# Trial notes: a nanobody against the ATP synthase epsilon subunit

The target is the F1 epsilon subunit of ATP synthase from a Chloroflexota bacterium, possibly one domain of it. The binder is a nanobody, numbered sequentially along its chain.

Target sequence: MALSVNIVTAEKSILELSDVQKIVVPASDGQITILPSHTALMTSLDAGELTLYGPDGAQSVTLAGGFLQVVHDEVNVLADVQQESEVSE

Starting design: QVQLQESGGGLVQAGGSLRLSCTTSGLPSSIAVMSWFRQAPGEEREFVGAIYLAFGSTDYADSVKGRFTISRDNAKNTFYLQMNSLKTEDTAVYYCAASKSILFIRSLDYDYWGQGTQVTVSS

The predicted pose of the binder on its target:
């Protein structure tokens, strides 16, 4: 059982990932854990870390805020991240 | 301290196969993605493919999808690029790269790079 995760900004997709076992998000009401077969959910996100868990470890993405929807094991995140600080160095 | 060393490049005829290796040492545990890029003379370095370490998922450029496969051998700290059905346009220097970020994996903003290995595909 696995989740598909898509993270987008207003202008473009910045992450598409399958085989995600769970995701922990900084929802406005507090930290939420989403597992496969989660009921449909929509929530706003606070600034903080969104953590994705896979078979071989975990990875975090720092968000300035955003919105999350999960439906039928598809997690879609509309994120507020600065594209140039994520890409350029 | 961190070292990425590519090997396995060489001359191969079109339609042939070649396997590149990227041997790693000293990689921080925060590394999240290992990728292959390539650069032909006079061209920009371009994304070939990547593997997400925590997830095992892979992503490939359209030009190589179905022909190239990335795999790993954790016991040897080595990542592989298996290249099948090679074409003359695959001629390039191939680089492995490592990033701490799972975002924007097709960009050139990687934390560590190897020195490259030449692949030449003759007709």

Everything below is computed, structures and binding effects alike; none of these proteins has been made or tested.

The site on the target combines strands and loops. The strands supply a largely nonpolar surface, including Ile14, Leu15, Leu17, Val20, Leu52 and Val61, with Tyr53 and Gln59 among them. The loops add Lys12, Ser18, Asp19, Pro55 and Asp56.

The starting nanobody meets this surface mainly through its second and third binding loops, CDR2 and CDR3, with Ala32 of CDR1 lying against target Gln59. It is the first reference. Each trial changes the current reference, and a variant replaces it only if it is predicted to bind better.

## Trial 1: Phe55 to serine

The change is phenylalanine 55 to serine, in CDR2. It is predicted to weaken binding greatly, so the reference stays. In the reference, the Phe55 ring sits among target Leu17, Val20, Leu52, Tyr53, Gly54 and Gln59. The model gives no reliable placement for the serine variant. Serine is small and polar, so a likely reason is the loss of nonpolar surface in this greasy patch.

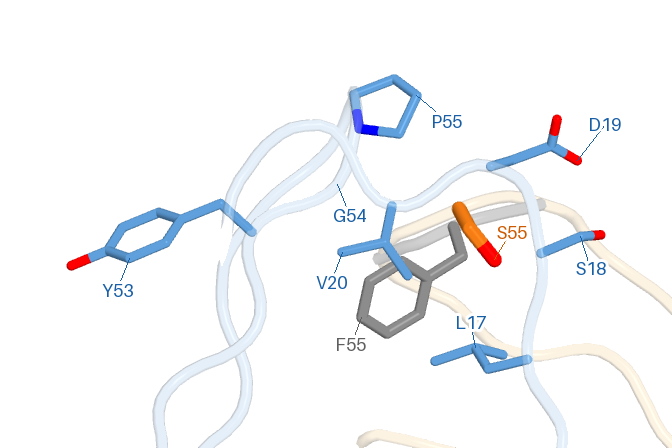
Phenylalanine 55 to serine, laid onto the earlier design's pose, with the old side chain gray, the new one orange and target residues, including Leu17, Val20 and Tyr53, blue. The close-ups each come from a single predicted structure, whose polar contacts are dashed; a bond that most other predictions lack is treated as absent in the text.

## Trial 2: Phe104 to threonine

Here the change is phenylalanine 104 to threonine, in CDR3. Computed binding goes down, and the reference is kept. Phe104 lies against target Lys12 and Ile14, while its backbone hydrogen-bonds with the backbone of Ile14. For the threonine variant, no dependable set of contacts is available. Threonine's smaller side chain offers less nonpolar surface, which may contribute.

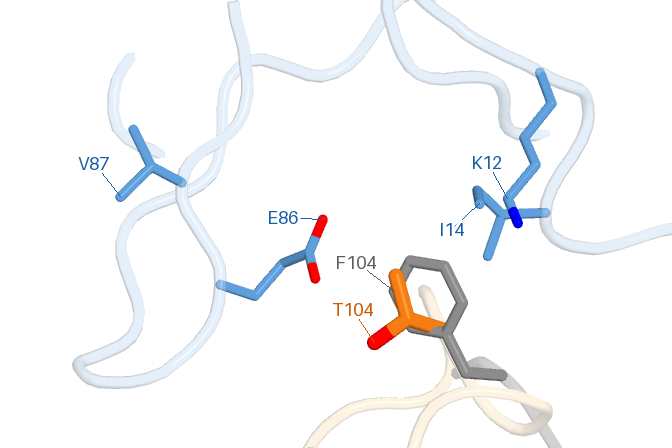
Phenylalanine 104 to threonine, near target residues Lys12, Ile14, Glu86 and Val87.

## Trial 3: Phe55 to valine

Phenylalanine 55 is changed again, this time to valine. The variant is predicted to bind much more weakly, leaving the reference as it was. Valine is nonpolar like phenylalanine, but it is smaller and has no aromatic ring. It probably cannot cover the broad patch from Leu17 to Gln59 that the ring reaches. That remains an inference, because the variant's own position is too uncertain to read.

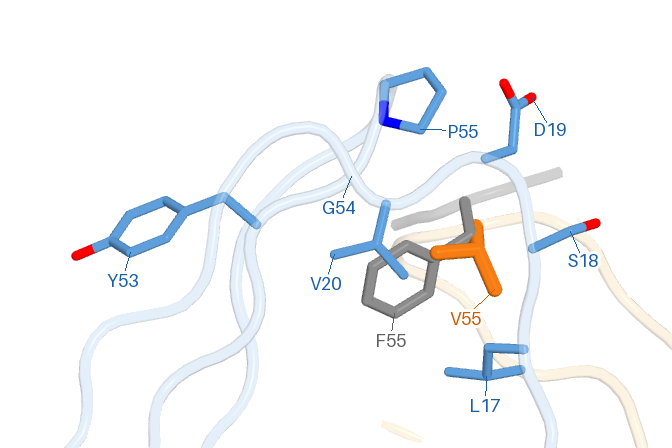
Phenylalanine 55 to valine, near target residues Leu17, Val20, Tyr53 and Gly54.

## Trial 4: Ala54 to aspartate

The change is alanine 54 to aspartate, next to Phe55 in CDR2. It is computed to be strongly unfavorable, and the reference does not move. Ala54 touches target Gly57, and its backbone hydrogen-bonds with the backbone of Asp56. Aspartate brings a negative charge close to the target's own Asp56. With no trustworthy pose for the variant, the contacts do not settle why it does badly.

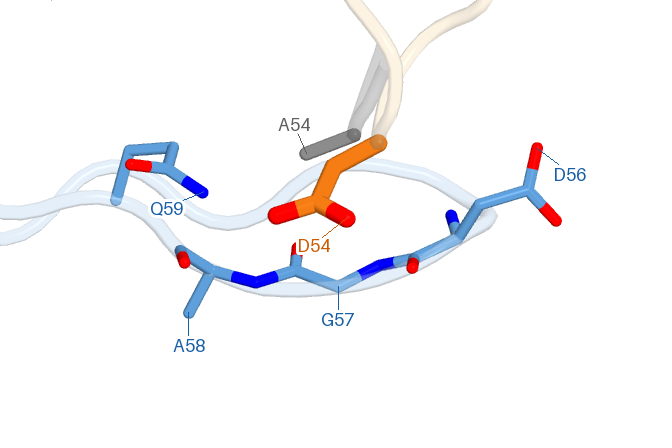
Alanine 54 to aspartate, laid onto the earlier design's pose, near target residues Asp56, Gly57, Ala58 and Gln59.

## Trial 5: Tyr52 to phenylalanine

Tyrosine 52, also in CDR2, is changed to phenylalanine. This is predicted to impair binding severely; the reference stands. Tyr52 rests against target Leu15 and Leu17. Phenylalanine keeps the aromatic ring and loses only the hydroxyl group, yet the model cannot place the variant with confidence. The listed contacts are with leucines and do not explain so large a drop.

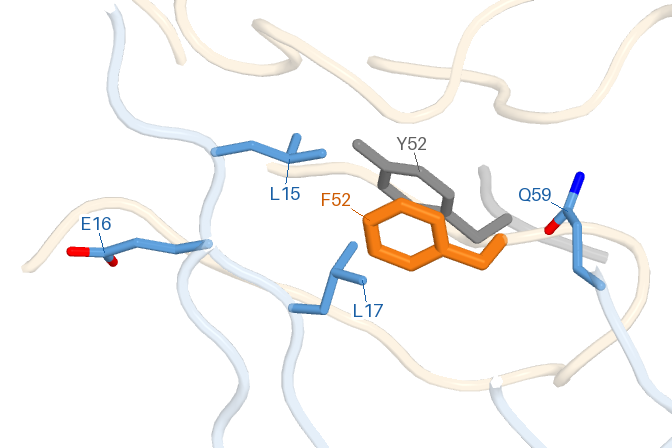
Tyrosine 52 to phenylalanine, near target residues Leu15, Glu16, Leu17 and Gln59.

## Trial 6: Lys100 to histidine

The change is lysine 100 to histidine, in CDR3. Computed binding is about the same, and the histidine is not carried forward. Before and after, residue 100 makes only marginal contact with target Gln59. A side chain at the fringe of the interface has little to lose or gain, which fits the flat result.

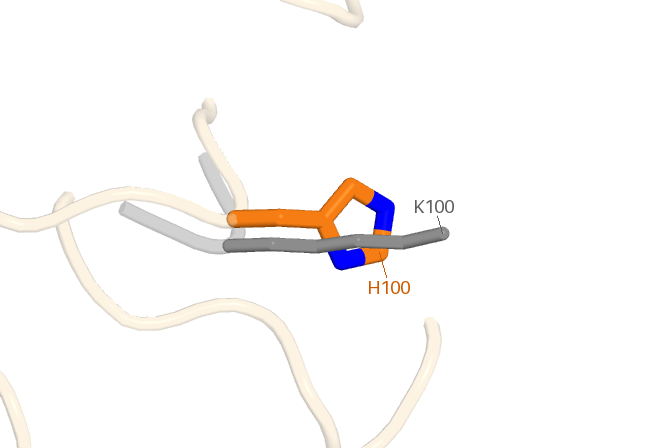
Lysine 100 to histidine, with no target residue close enough to be drawn.

## Trial 7: Phe104 to isoleucine

Phenylalanine 104 is next changed to isoleucine. The variant is predicted to bind far more weakly, so phenylalanine remains in the reference. Isoleucine is nonpolar but smaller than phenylalanine and not aromatic. It may cover Lys12 and Ile14 less well, although the modelled position of the variant is too unsure to show which contacts survive.

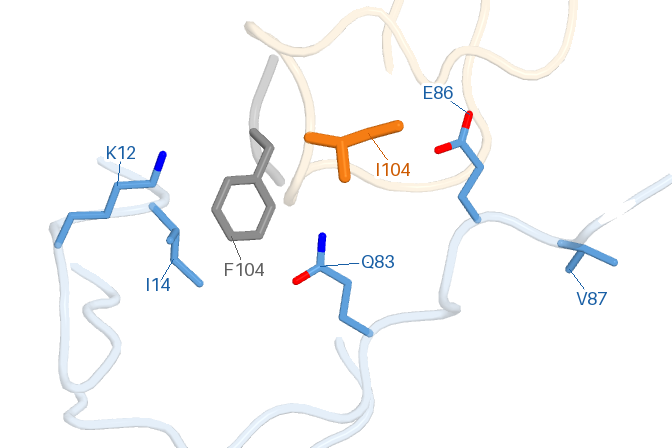
Phenylalanine 104 to isoleucine, near target residues Lys12, Ile14, Gln83, Glu86 and Val87.

## Trial 8: Ala32 to serine

The change is alanine 32 to serine, in CDR1. It is predicted to weaken binding, and the reference is unchanged. Ala32 sits against target Gln59. Serine is only slightly larger but more polar, and it yields no confident arrangement at the interface. Nothing in the contacts explains why so small a change should cost binding.

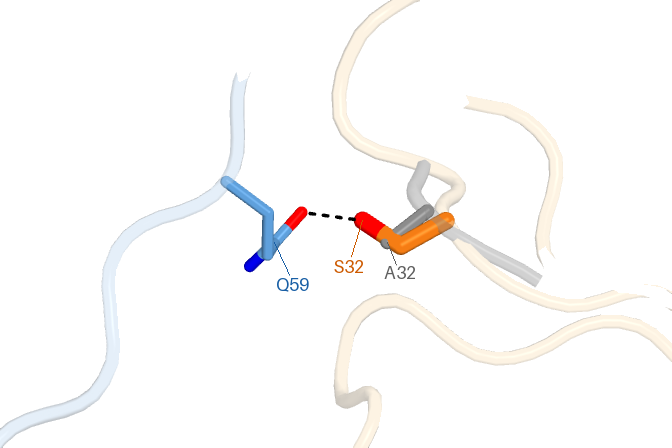
Alanine 32 to serine, near target residue Gln59.

## Trial 9: Tyr52 to valine

Tyrosine 52 is now changed to valine. Computed binding goes down, and tyrosine is retained. Valine is nonpolar, so it suits the neighboring target residues Leu15 and Leu17 in character, but it is much smaller than tyrosine. Lost contact area is a plausible reason, though the variant's pose is not reliable enough to confirm it.

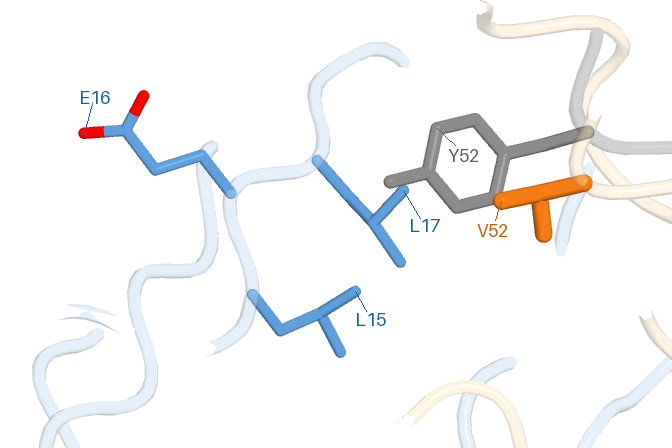
Tyrosine 52 to valine, near target residues Leu15, Glu16 and Leu17.

## Trial 10: Leu53 to threonine

The change is leucine 53 to threonine, in CDR2. It is computed to be unfavorable, and the reference continues as before. Leu53 only grazes target Asp56, so little direct contact is at stake. Threonine is smaller and more polar, but the contacts do not account for the loss, and the variant has no well-supported pose.

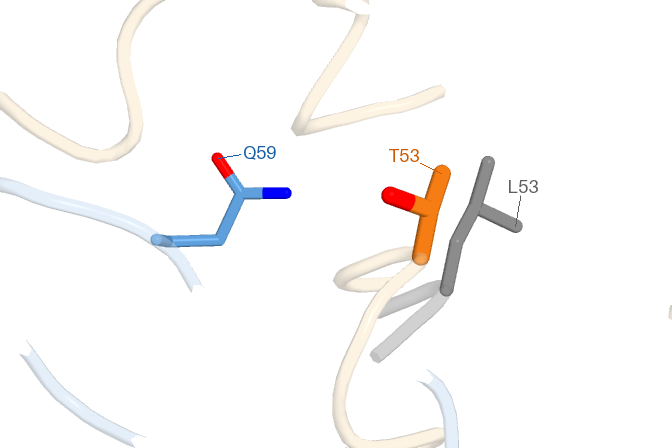
Leucine 53 to threonine, near target residue Gln59.

## Trial 11: Phe104 to aspartate

Phenylalanine 104 is changed to aspartate. This is predicted to strengthen binding, and the variant becomes the new reference. Asp104 forms a salt bridge with target Lys12, still touches Ile14 and keeps the backbone hydrogen bond there. Elsewhere, the binder's Ser57 loses its hydrogen bond to the backbone of target Ser18. The likely gain is the pairing of opposite charges, which neither threonine nor isoleucine could provide.

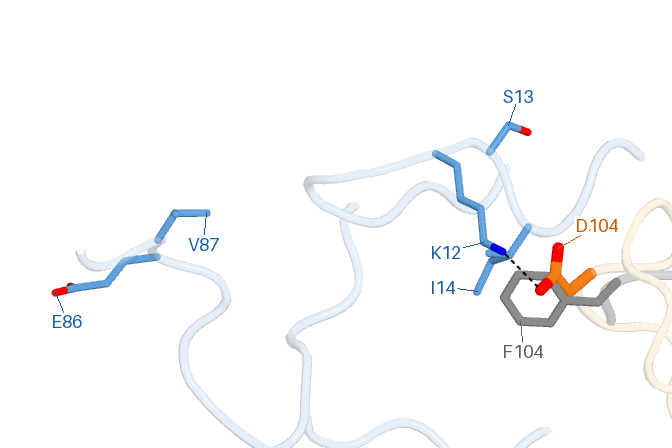
Phenylalanine 104 to aspartate, near target residues Lys12, Ser13, Ile14, Glu86 and Val87.

## Trial 12: Ala54 to aspartate, with Asp104 present

Alanine 54 to aspartate is tried again, now in the reference that carries Asp104. The variant is predicted to bind more tightly and becomes the new reference. Asp54 keeps the backbone hydrogen bond with target Asp56, touches Asp56 and Gly57, and adds a hydrogen bond to Gln59. That added polar contact may help. In exchange, Leu103 loses contact with Leu15, and the Asp104 side chain no longer rests on Ile14. Residue 104 is the only difference from the background of trial 4, but the contacts do not show why it reverses the result.

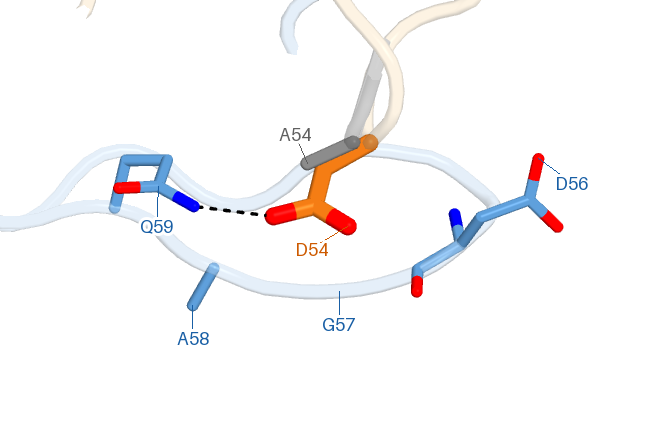
Alanine 54 to aspartate in the Asp104 design, near target residues Asp56, Gly57, Ala58 and Gln59.

## Trial 13: Ile102 to tyrosine

The change is isoleucine 102 to tyrosine, in CDR3. It is predicted to weaken binding by a wide margin, and the reference holds. Ile102 lies against target Leu15, Gln59 and Val61. Tyrosine is larger and carries a polar hydroxyl, so it may fit poorly in the space isoleucine occupies. No convincing pose is available to test that idea.

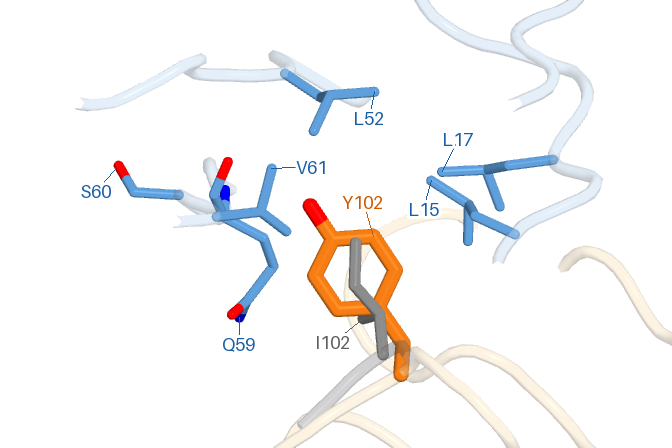
Isoleucine 102 to tyrosine, laid onto the earlier design's pose, near target residues Leu15, Leu17, Leu52, Gln59 and Val61.

## Trial 14: Asp104 to threonine

Aspartate 104 is changed to threonine. Computed binding goes down sharply, and aspartate stays in the reference. Asp104 holds the salt bridge with target Lys12 as well as the backbone hydrogen bond with Ile14. Threonine is polar but uncharged, so it cannot form that salt bridge, a probable reason for the loss. What else changes is unclear, as the variant is not placed reliably.

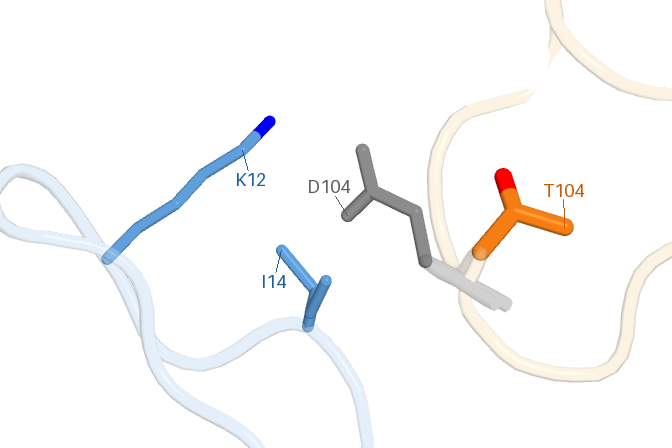
Aspartate 104 to threonine, laid onto the earlier design's pose, near target residues Lys12 and Ile14.

## Trial 15: Asp54 to leucine

The change is aspartate 54 to leucine. It is predicted to impair binding, so the reference keeps aspartate. Leu54 retains the backbone hydrogen bond with target Asp56 and touches Asp56 and Ala58, but the hydrogen bond to Gln59 is gone, as expected for a nonpolar side chain. Ala32 also loses Gln59, and Phe55 loses Tyr53, while Asp104 regains contact with Ile14. The lost polar contact may be part of the cost.

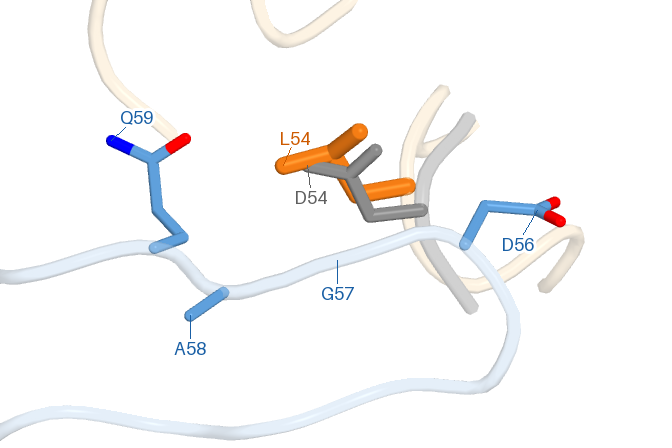
Aspartate 54 to leucine, near target residues Asp56, Gly57, Ala58 and Gln59.

## Trial 16: Tyr52 to aspartate

Tyrosine 52 is changed to aspartate. The variant is predicted to bind much more weakly, and the reference is kept. Aspartate would put a negative charge where an aromatic ring meets target Leu15 and Leu17. Nonpolar leucines give that charge no partner, a reasonable explanation even without a dependable pose.

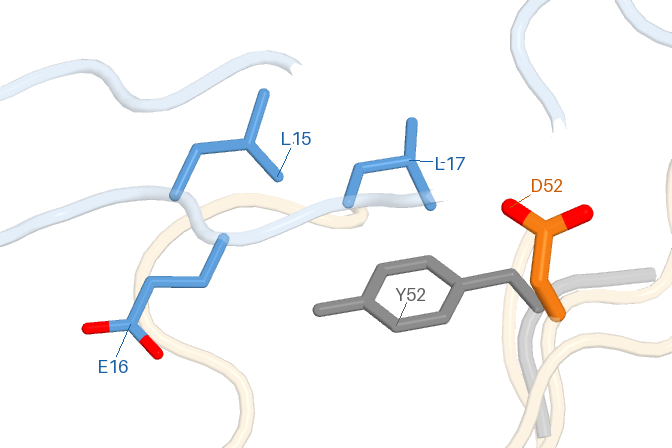
Tyrosine 52 to aspartate, laid onto the earlier design's pose, near target residues Leu15, Glu16 and Leu17.

## Trial 17: Leu103 to proline

The change is leucine 103 to proline, in CDR3. It is computed to be highly unfavorable, and the reference remains in place. Leu103 lies against target Ile14 and Val61. Proline has a smaller side chain, so reduced nonpolar contact may be one cause, but the variant's placement is too uncertain to say more.

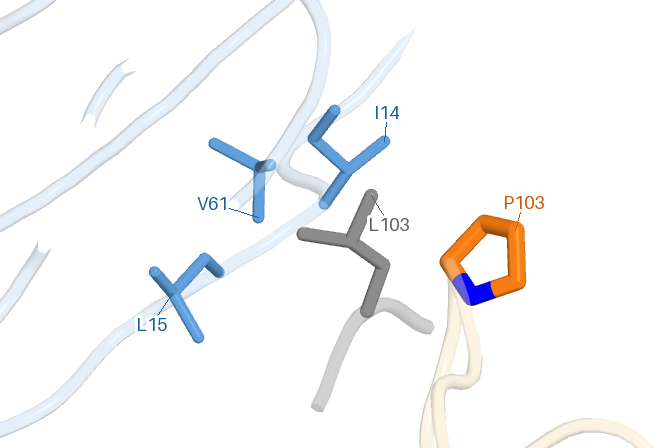
Leucine 103 to proline, laid onto the earlier design's pose, near target residues Ile14, Leu15 and Val61.

## The best design

The best design is the reference from trial 12: the starting nanobody with Asp54 and Asp104. It is predicted to bind far more tightly than the start, and its modelled interface is held with moderate confidence. The hydrogen bond from Ser57 to the backbone of target Ser18, lost in trial 11, is present again.

Final design: QVQLQESGGGLVQAGGSLRLSCTTSGLPSSIAVMSWFRQAPGEEREFVGAIYLDFGSTDYADSVKGRFTISRDNAKNTFYLQMNSLKTEDTAVYYCAASKSILDIRSLDYDYWGQGTQVTVSS

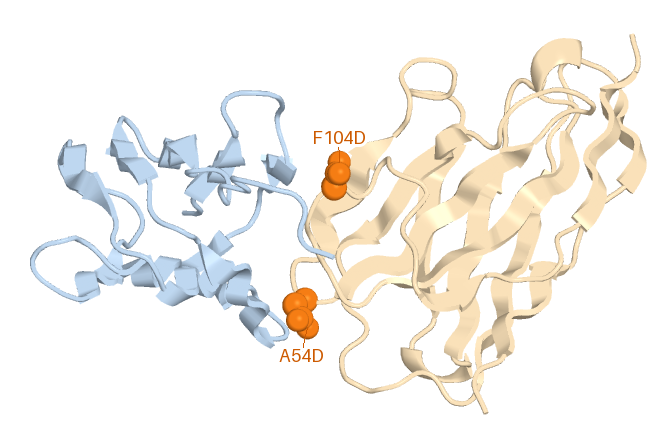
The whole final complex, with the target pale blue, the binder pale orange and the side chains that differ from the start shown as orange spheres.

## What this target wants from a binder

The predictions favor a nonpolar core with well-placed charge at its edges. Position 55 calls for a large aromatic side chain: phenylalanine spans the patch from Leu17 to Gln59, and both serine and valine cost a great deal. Position 52 favors tyrosine over phenylalanine, valine and aspartate, though the contacts do not reveal why its hydroxyl matters. In CDR3, isoleucine 102 and leucine 103 suit the nonpolar surface around Ile14, Leu15 and Val61; tyrosine at 102 and proline at 103 are best avoided.

Position 104 faces Lys12 and favors a negative charge. Aspartate is predicted to beat phenylalanine there, while threonine falls short of both and isoleucine falls short of phenylalanine.

Position 54 depends on its surroundings. Aspartate is strongly unfavorable beside Phe104 but favorable beside Asp104, where it also surpasses leucine. The wider lesson is that a change rejected in one background can merit another trial after a neighboring part of the interface changes.

At the margins, alanine 32 and leucine 53 are better left alone, for reasons the contacts do not make clear, while position 100 appears to accept lysine or histidine equally.